Scientist: The surface this antibody Fv covers is made up largely of two helices and nearby loops on a bacterial DUF4242 domain-containing protein.

The target, possibly one domain of that protein, is: MPTFMIVRDIPGASAMTEEQASQTVAMSEGTLTAMRGEGKDIAQERSFVVGDNIFCVYNASSAELIHEHSKRTGIPLTSVREVAGEIQHDTSGY

The starting design is: VH: QVQLQQPGAELVRPGASVKLSCKASGYTFTNHNMNWFKQRPDQGLEWIGRILIALGYIHYNQKFKDKAILTVDRSSSTAYMQLSSLTSEDSAVYYCTRMDLVSSEVELKNYWGQGTSVTVSS VL: DVVMTQTPLSLPVSLGDQASISCRSSQTLVDVLGENYLHWYLQKPGQSPKLLIYKASNRKSGVPDRFSGSGSGTDFTLKISRVEAEDLGVYFCSQYDISSATFGGGTKLEIK

Predicted structure:
Amino acid sequence: MPTFMIVRDIPGASAMTEEQASQTVAMSEGTLTAMRGEGKDIAQERSFVVGDNIFCVYNASSAELIHEHSKRTGIPLTSVREVAGEIQHDTSGY
Amino acid sequence: QVQLQQPGAELVRPGASVKLSCKASGYTFTNHNMNWFKQRPDQGLEWIGRILIALGYIHYNQKFKDKAILTVDRSSSTAYMQLSSLTSEDSAVYYCTRMDLVSSEVELKNYWGQGTSVTVSS
Amino acid sequence: DVVMTQTPLSLPVSLGDQASISCRSSQTLVDVLGENYLHWYLQKPGQSPKLLIYKASNRKSGVPDRFSGSGSGTDFTLKISRVEAEDLGVYFCSQYDISSATFGGGTKLEIK
């Protein structure tokens, strides 16, 4: 299943309170659960809050599903790019 | 049963500020957005802005960026809009509305408060 | 931003007439999901707007089948096949997304 890198420009993202973060996670995952119940293949893998941005890694059968999730939740979507591959170092001795 | 409760009227003086409330019930407040619209008599609806409540993310219509401030109180499920430096141009009915962007069911969900009539006069 | 232009601004009718209202947007309203995100509302005096038609052609539950919406892209039409007294009021077309919301200027449906 394809992997997508998502950028969300959200002023003040790094200043989110624990309550805001928890409520946003609940809303976003609730939407993903509803989409999966509709037979749509989509899941959040990881998300990182960096400055005024949230960077998300999602697994989905198409980019259209990423756009649908953004529209359903109202969470901003600045860009969506399909991941071509992963480059990983062996850091097991660290 | 979804409801958006707004006070019916506010009478205010020029130059003052007013804080309009919109109390939501019948759904999980933080899972949704809240929009505000201005409607002057015999005129169309002007969008003021939207707040995505969980995230606290706000998008303002540029025309209202220096006029309106959108906030929420999550514990009371209440959205607020503060209007500042009031003039007669601000006399209007102001609506809060939940306008879902995509239907997750058979139809699009769209809920409106009954509006607050703001009158700015001396 | 998106500009919505409605015609006519006033539409006098006799009861039982067909009515037709046009809405034109400055930009395509086909969203990234391929759907026409154009909606129609009716506002009666003293009331908030009520959604009638969503995504160009879908009637909201409880809306009579004499209402129909059509069009795509930038040009949309609302038709009422036989106007009844309860249909009188101001009709708005509208679009909204994450970053904007726009209503047309309205069309007042009134008795001749």
């Amino acid at each position: 299943m394809p992997t997508f890198m998502i950028v969300r420009d959200i002023p003040g993202a790094s200043a989110m309170t624990e309550e805001q973060a928890s409520q946003t996670v609940a809303m976003s995952e609730g939407t993903l659960t509803a989409m999966r119940g509709e037979g749509k293949d989509i899941a959040q893998e990881r998300s990182f809050v960096v400055g005024d941005n949230i960077f998300c890694v999602y697994n989905a059968s198409s980019a259209e599903l990423i756009h649908e999730h953004s529209k359903r939740t109202g969470i901003p979507l600045t860009s969506v790019r399909e991941v071509a591959g992963e480059i990983q170092h062996d850091t097991s001795g660290y | 049963q979804v409801q958006l409760q707004q006070p019916g009227a506010e009478l205010v003086r020029p130059g003052a500020s007013v804080k309009l409330s919109c109390k939501a019930s019948g759904y999980t407040f933080t899972n949704h957005n809240m929009n505000w619209f201005k409607q002057r008599p015999d005129q169309g609806l002007e969008w003021i802005g939207r707040i995505l409540i969980a995230l606290g993310y706000i998008h303002y219509n540029q025309k209202f960026k220096d006029k309106a401030i959108l906030t929420v109180d999550r514990s009371s499920s209440t959205a607020y809009m503060q209007l500042s430096s009031l003039t007669s141009e601000d006399s209007a009915v102001y609506y809060c509305t939940r306008m879902d962007l995509v239907s997750s069911e058979v139809e699009l969900k769209n809920y409106w408060g009954q509006g607050t009539s703001v009158t700015v006069s001396s | 931003d998106v500009v919505m232009t409605q015609t006519p601004l006033s539409l006098p009718v006799s009861l039982g007439d067909q009515a037709s209202i046009s809405c034109r947007s400055s930009q395509t309203l086909v969203d990234v999901l391929g759907e026409n995100y154009l909606h129609w509302y009716l506002q009666k005096p003293g009331q908030s707007p009520k959604l009638l038609i969503y995504k160009a052609s879908n009637r909201k539950s409880g809306v009579p089948d004499r209402f129909s919406g059509s069009g795509s892209g930038t040009d949309f039409t609302l038709k009422i096949s036989r106007v009844e007294a309860e249909d009188l009021g101001v009709y708005f077309c509208s679009q909204y997304d994450i970053s904007s919301a726009t209503f047309g200027g309205g069309t007042k449906l009134e008795i001749k």

Colleague: Numbering runs sequentially along each chain; antibody residues carry VH or VL, and the rest are the target's. Every structure and binding effect we discuss is predicted rather than measured. Each variant is compared with its parent, the best design up to that point.

Scientist: VH Leu52, in CDR-H2, rests against target Met27 and Ile75, and VL Asp31, in CDR-L1, forms a salt bridge with Lys71. Should I expect VH Leu52Met + VL Asp31Leu to boost binding?

Colleague: No, expect a steep decline, so the parent stays. No reliable binding arrangement emerges. Leucine cannot pair with the lysine's charge, a plausible cause, though the methionine may contribute.

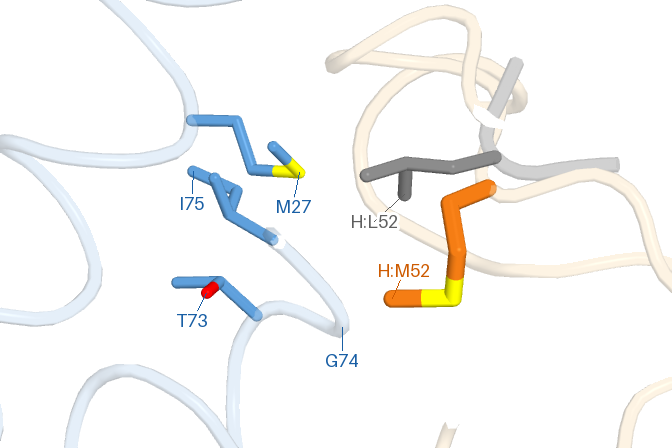
VH Leu52Met is laid onto the parent's pose near Met27 and Ile75, with the old side chain gray, the new one orange and target residues blue. Dashes in these pictures mark polar contacts in a single prediction; the text goes by what most predictions agree on, which may be fewer bonds.

Scientist: VH Tyr57, also in CDR-H2, lies against target Pro11 and Pro76. I propose that VH Leu52Thr + VH Tyr57Lys would impair recognition. True?

Colleague: True, predicted recognition is severely impaired, and the placement becomes uncertain. Aromatic rings stack well on prolines, and both changes put polar groups against a greasy patch, so either could be responsible.

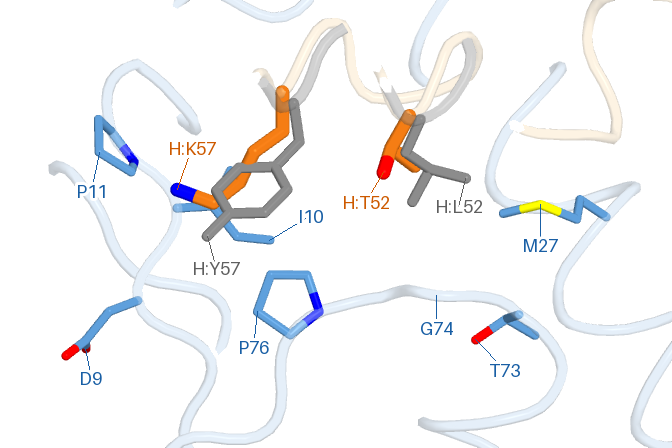
VH Leu52Thr + VH Tyr57Lys is laid onto the parent's pose near Pro11, Met27 and Pro76.

Scientist: VH Gly56 only grazes target Gln20, while VH Leu101, in CDR-H3, leans on Lys71. Does VH Gly56Ala + VH Leu101Phe strengthen binding?

Colleague: No, predicted binding stays about the same, and neither change is kept. Each new residue does what the old one did. VH Leu55 trades Met16 and its backbone hydrogen bond to Thr24 for packing against Thr24 and Ile75, and VH Val102 leaves Lys71. The ring seems tolerated without adding anything.

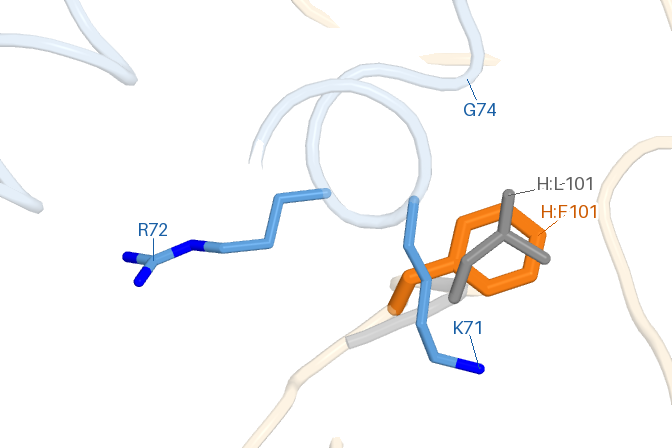
VH Leu101Phe is shown with Lys71, Arg72 and Gly74.

Scientist: VH Thr30, in CDR-H1, contacts target Gln23, and VL Leu33 lies against Glu64 and Glu68. Is VH Thr30Ile + VL Leu33Ile better, worse or the same for binding?

Colleague: Worse, by prediction. VH Ile30 still meets Gln23, but VL Ile33 keeps only Glu64, and VH Leu52 loses Met27. Isoleucine's earlier branch may shorten the reach along the helix, although the two changes cannot be separated.

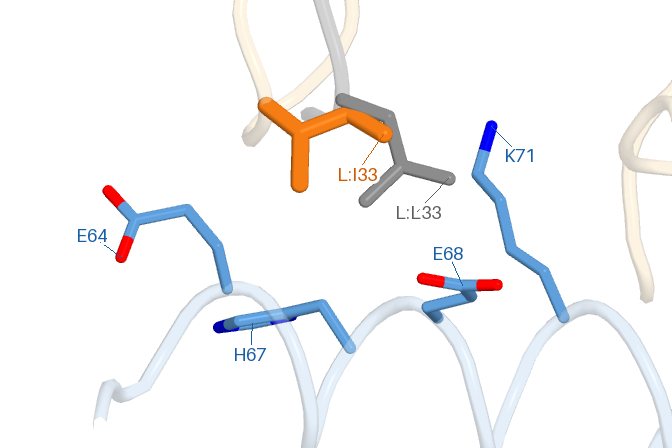
VL Leu33Ile is shown with Glu64, His67, Glu68 and Lys71.

Scientist: VH Ser104 just brushes target Glu38 and Arg72. Is it true that VH Leu101Arg + VH Ser104Trp, which also replaces the leucine on Lys71, would leave binding unaffected?

Colleague: No, predicted binding drops sharply, with no dependable fit to inspect. Arginine would bring positive charge beside Lys71 and Arg72, and tryptophan may be too bulky. Both explanations are inferences.

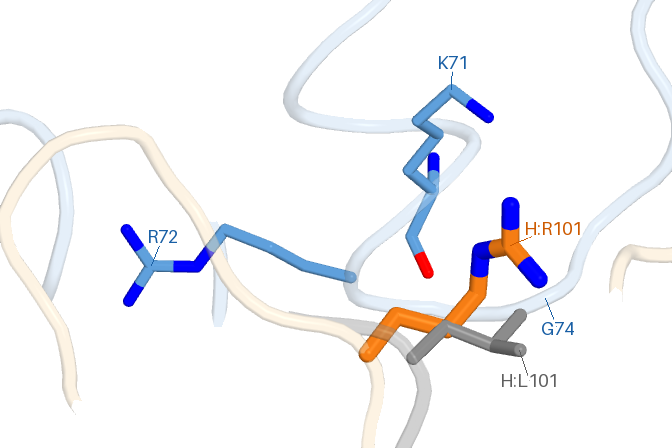
VH Leu101Arg is shown with Lys71, Arg72 and Gly74.

Scientist: Should I expect VH Ser104Glu alone, at that same glancing contact, to boost binding?

Colleague: No, expect essentially no change, and the parent stands. The glutamate does lie against target Arg72 and form a salt bridge with it. Perhaps that pairing only repays the cost of shedding water, or nearby Glu38 offsets it.

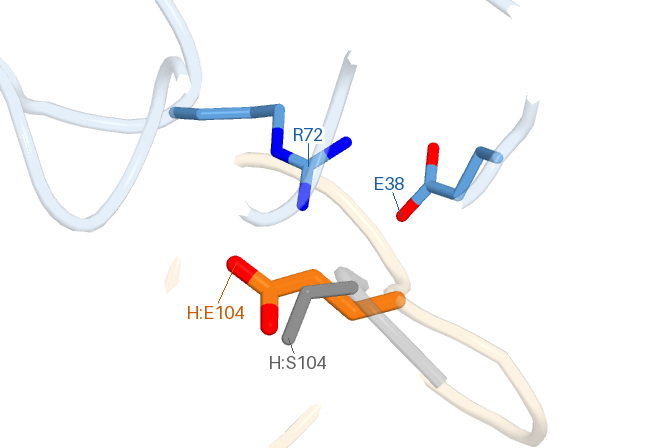
VH Ser104Glu is shown with Glu38 and Arg72.

Scientist: VH Asn31 is at the fringe of target Met27, which VH Leu52 contacts along with Ile75. My claim is that VH Asn31His + VH Leu52Phe would impair recognition. True?

Colleague: True, recognition is predicted to suffer. The histidine gains Met27, but the phenylalanine moves to Thr73 and Gly74. Despite new contacts elsewhere, VH Thr30 loses Gln23, and VH Leu55 loses Met16 and its hydrogen bond to Thr24. The larger side chains may displace the loops.

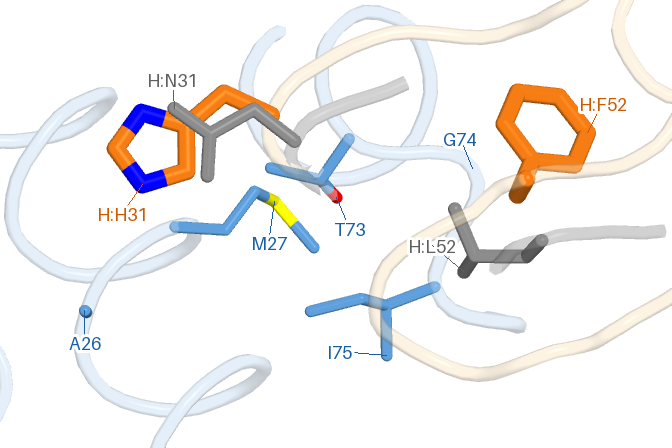
VH Asn31His + VH Leu52Phe is shown with Met27, Thr73, Gly74 and Ile75.

Scientist: Does VH Leu101Gln, making the residue on target Lys71 polar, strengthen binding?

Colleague: No, computed binding is about level, so leucine stays. Glutamine still lies along Lys71. VH Val102 leaves Lys71 and Arg72, while VH Ser103 picks up Glu68 and VH Leu55 picks up Thr24. With phenylalanine also tolerated, this position seems to accept varied uncharged side chains.

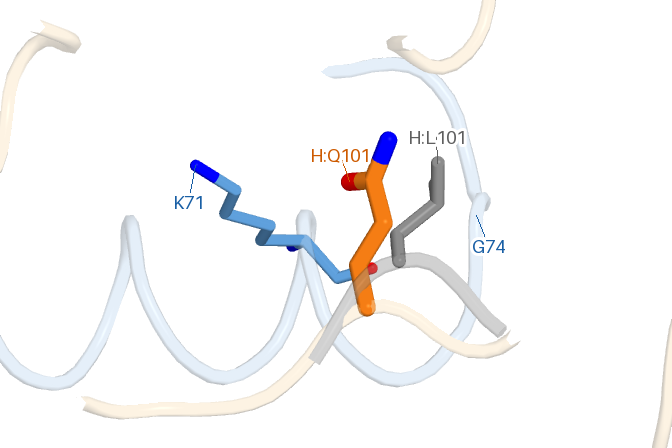
VH Leu101Gln is shown with Lys71 and Gly74.

Scientist: Is VH Leu52Ile, at the contact with target Met27 and Ile75, better, worse or the same as the parent?

Colleague: Better, by prediction, and it becomes the parent. Isoleucine settles against Gly74 instead. VH Asn33 and VH His59 gain hydrogen bonds to the backbone of Thr73 and Gly74 respectively, and the VH Leu55 backbone bond switches from Thr24 to Gln20. A compact, branched, wholly nonpolar side chain may let the neighbours approach the target's backbone.

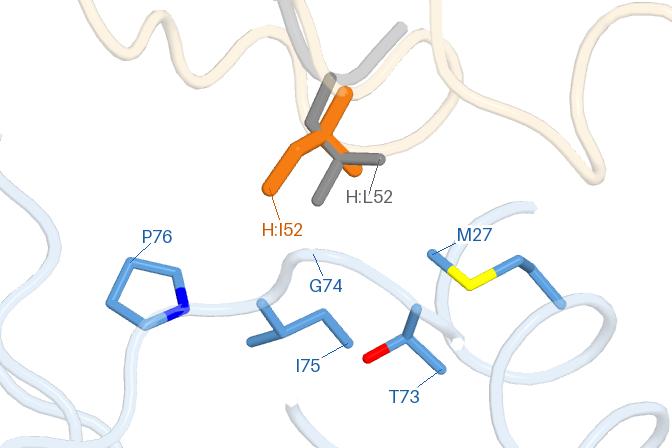
VH Leu52Ile is shown with Met27, Thr73, Gly74 and Ile75.

Scientist: Besides that bond to Gln20, VH Leu55 touches target Ile10 and Met16. VL Glu35 has no lasting contact. Would VH Leu55Met + VL Glu35Asp leave binding unaffected?

Colleague: No, predicted binding rises, and both changes carry forward. Methionine spans Ile10 and Ile75, and VH Ile52 also gains Ile75, although the Met16 contact and the hydrogen bonds to Gln20 and Gly74 go. A flexible nonpolar chain may fit this patch better. VL Asp35 stays out of contact, but an indirect contribution remains possible.

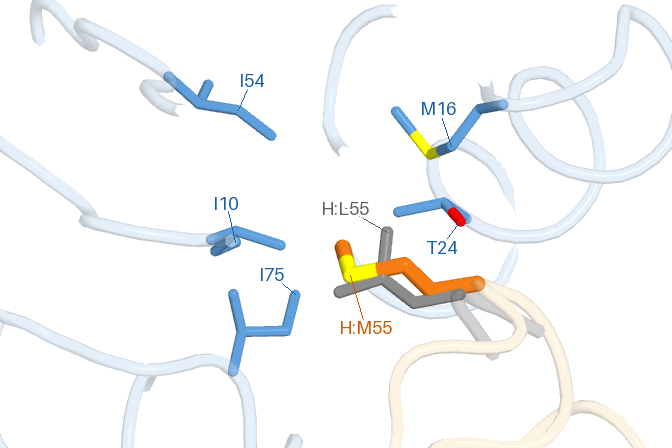
VH Leu55Met is shown with Ile10, Met16, Thr24 and Ile75.

Scientist: VH Met55 now sits on target Ile10 and Ile75, and VL Asp31 still pairs with Lys71. Should I expect VH Met55Gln + VL Asp31Val to boost binding?

Colleague: No, expect a large decline, with no trustworthy arrangement. Glutamine puts an amide on a nonpolar patch, and valine removes the salt bridge. Both variants lacking VL Asp31 fare very poorly, which suggests it matters, but each carries another change.

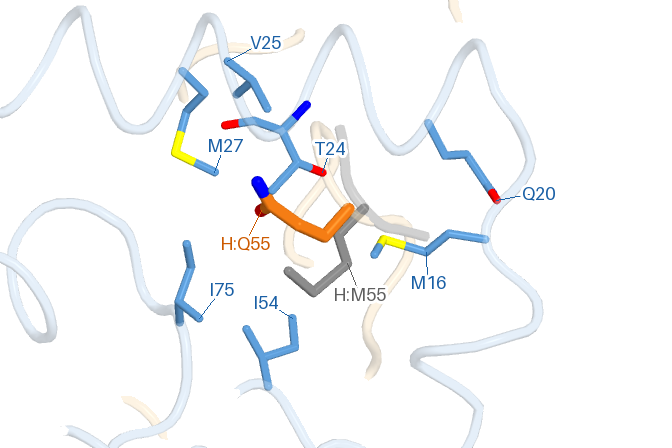
VH Met55Gln is laid onto the parent's pose near Met16, Thr24 and Ile75.

Scientist: VH Val102 nestles against target Lys71 and Arg72. Suppose I say VH Val102Pro would impair recognition. True?

Colleague: True, modelled recognition is impaired. Proline only skims Lys71. VH Ser103 takes up Arg72 and VH Met55 gains Thr24, but VH Ile52 loses Gly74 and Ile75, and VH Ala54 loses Met27. Proline's constrained backbone probably reshapes CDR-H3 and shifts the whole fit.

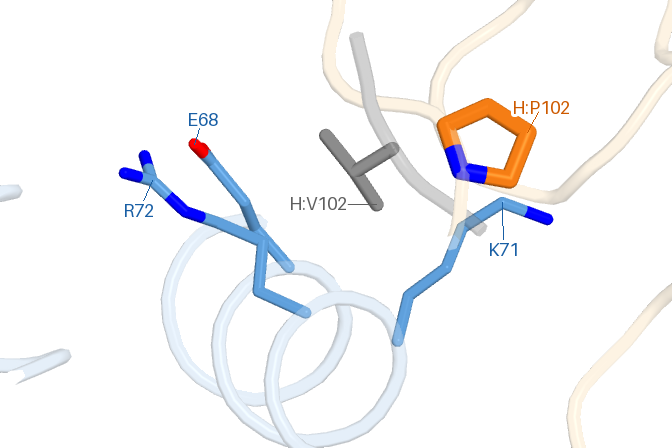
VH Val102Pro is shown with Glu68, Lys71 and Arg72.

Scientist: VH Ala54 sits against target Gln23 and Met27. Does VH Ala54Gly strengthen binding?

Colleague: No, predicted binding gets weaker. Glycine makes only faint contact with Gln20, Gln23 and Thr24, and VH Ile52 reaching Met27 and VH Met55 reaching Thr24 do not compensate. Alanine's methyl group likely fills a small space against the helix and steadies the loop.

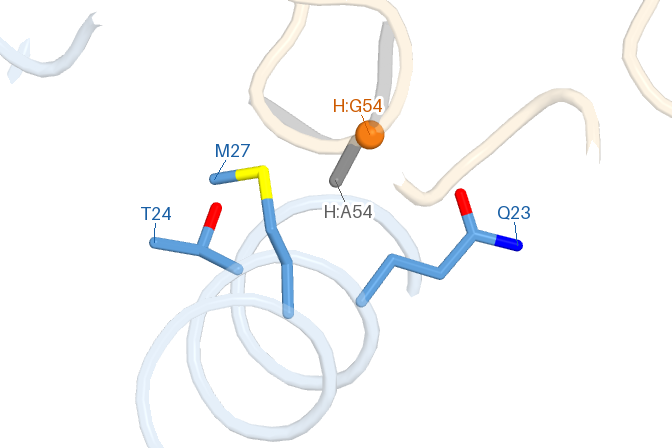
VH Ala54Gly is shown with Gln23, Thr24 and Met27.

Scientist: VH Val106 makes no persistent contact, and VL Tyr37 by now only brushes target Lys71. Is VH Val106Lys + VL Tyr37Glu better, worse or the same?

Colleague: Better in the predictions, so this is the new parent. VL Glu37 forms a salt bridge with Lys71, which VL Asp31 also engages, while VH Lys106 stays off the target. Added negative charge around Lys71 is the likeliest reason, though neither change appears alone.

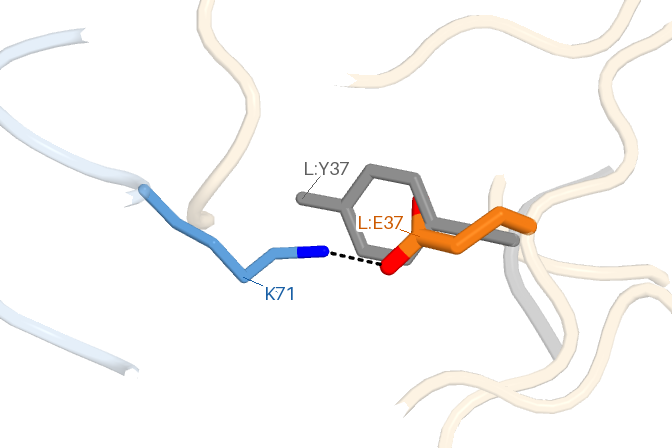
VL Tyr37Glu is shown with Lys71.

Scientist: Neither VH Ile53 nor VH Glu105 holds a steady target contact. Is it true that VH Ile53Val + VH Glu105Asp would leave binding unaffected?

Colleague: Yes, predicted binding is essentially unaffected, and the parent stays. Both remain out of contact, as might suit conservative swaps. VH His59 regains its hydrogen bond to the Gly74 backbone without evident benefit.

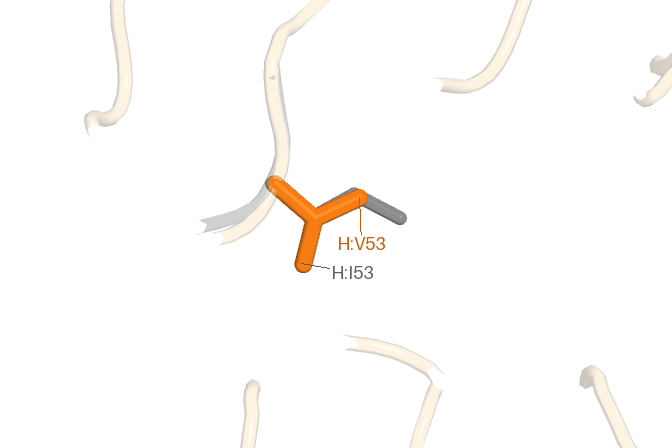
VH Ile53Val is shown, with no target residue close enough to draw.

Scientist: VH Leu108, in CDR-H3, also has no regular contact with the target. Should I expect VH Leu108Lys to boost binding?

Colleague: No, expect a decline. The lysine stays off the target too, while VL Leu33 loses a contact with Lys71 and VH His59 gains the Gly74 bond. These shifts do not clearly explain the result; the leucine may support the loop's shape.

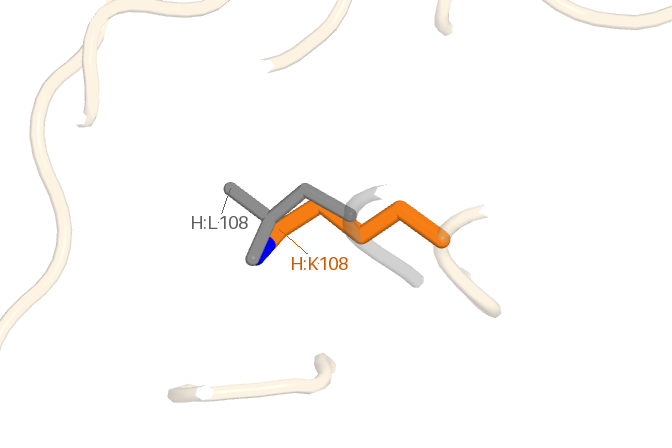
VH Leu108Lys is shown, with no target residue near enough to appear.

Scientist: Which design comes out best overall?

Colleague: The one carrying VH Leu52Ile + VH Leu55Met + VH Val106Lys + VL Glu35Asp + VL Tyr37Glu. It is predicted to bind far better than the starting design, with a confidently modelled interface.

Its sequence is: VH: QVQLQQPGAELVRPGASVKLSCKASGYTFTNHNMNWFKQRPDQGLEWIGRIIIAMGYIHYNQKFKDKAILTVDRSSSTAYMQLSSLTSEDSAVYYCTRMDLVSSEKELKNYWGQGTSVTVSS VL: DVVMTQTPLSLPVSLGDQASISCRSSQTLVDVLGDNELHWYLQKPGQSPKLLIYKASNRKSGVPDRFSGSGSGTDFTLKISRVEAEDLGVYFCSQYDISSATFGGGTKLEIK

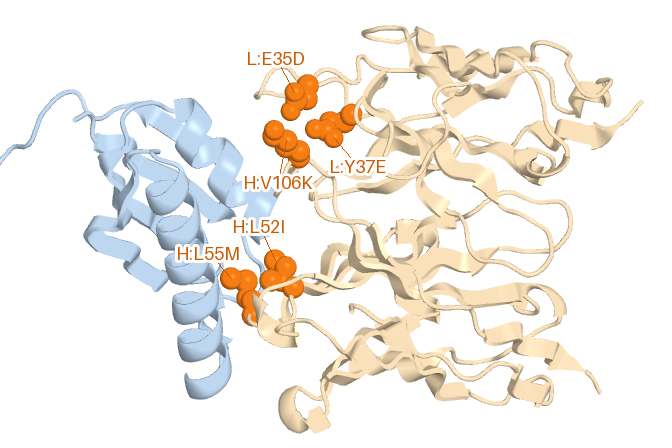
The final complex shows the target in pale blue, the antibody in pale orange and the side chains that differ from the start as orange spheres.

Scientist: So what does this target want from a binder?

Colleague: The predictions favor acidic side chains at VL 31 and VL 37 around target Lys71, with an uncharged residue at VH 101 and valine at VH 102 alongside. VL Val32, VL Leu33 and VL Ile98 cover the stretch from Glu64 to Gly74.

On the nonpolar patch, they favor isoleucine at VH 52 against Gly74 and Ile75, methionine at VH 55 across Ile10 and Ile75, and VH Tyr57 against Pro11 and Pro76. VH Ala54 fits against Gln23 and Met27, while VH Thr30 hydrogen-bonds to Gln23 and VH Asn33 to the Thr73 backbone.

They argue against glycine at VH 54, proline at VH 102 and lysine at VH 108. Less certainly, because the evidence comes from paired changes, they also argue against removing VL Asp31, putting polar groups on the nonpolar patch, adding a ring at VH 52, or bringing positive charge beside Lys71.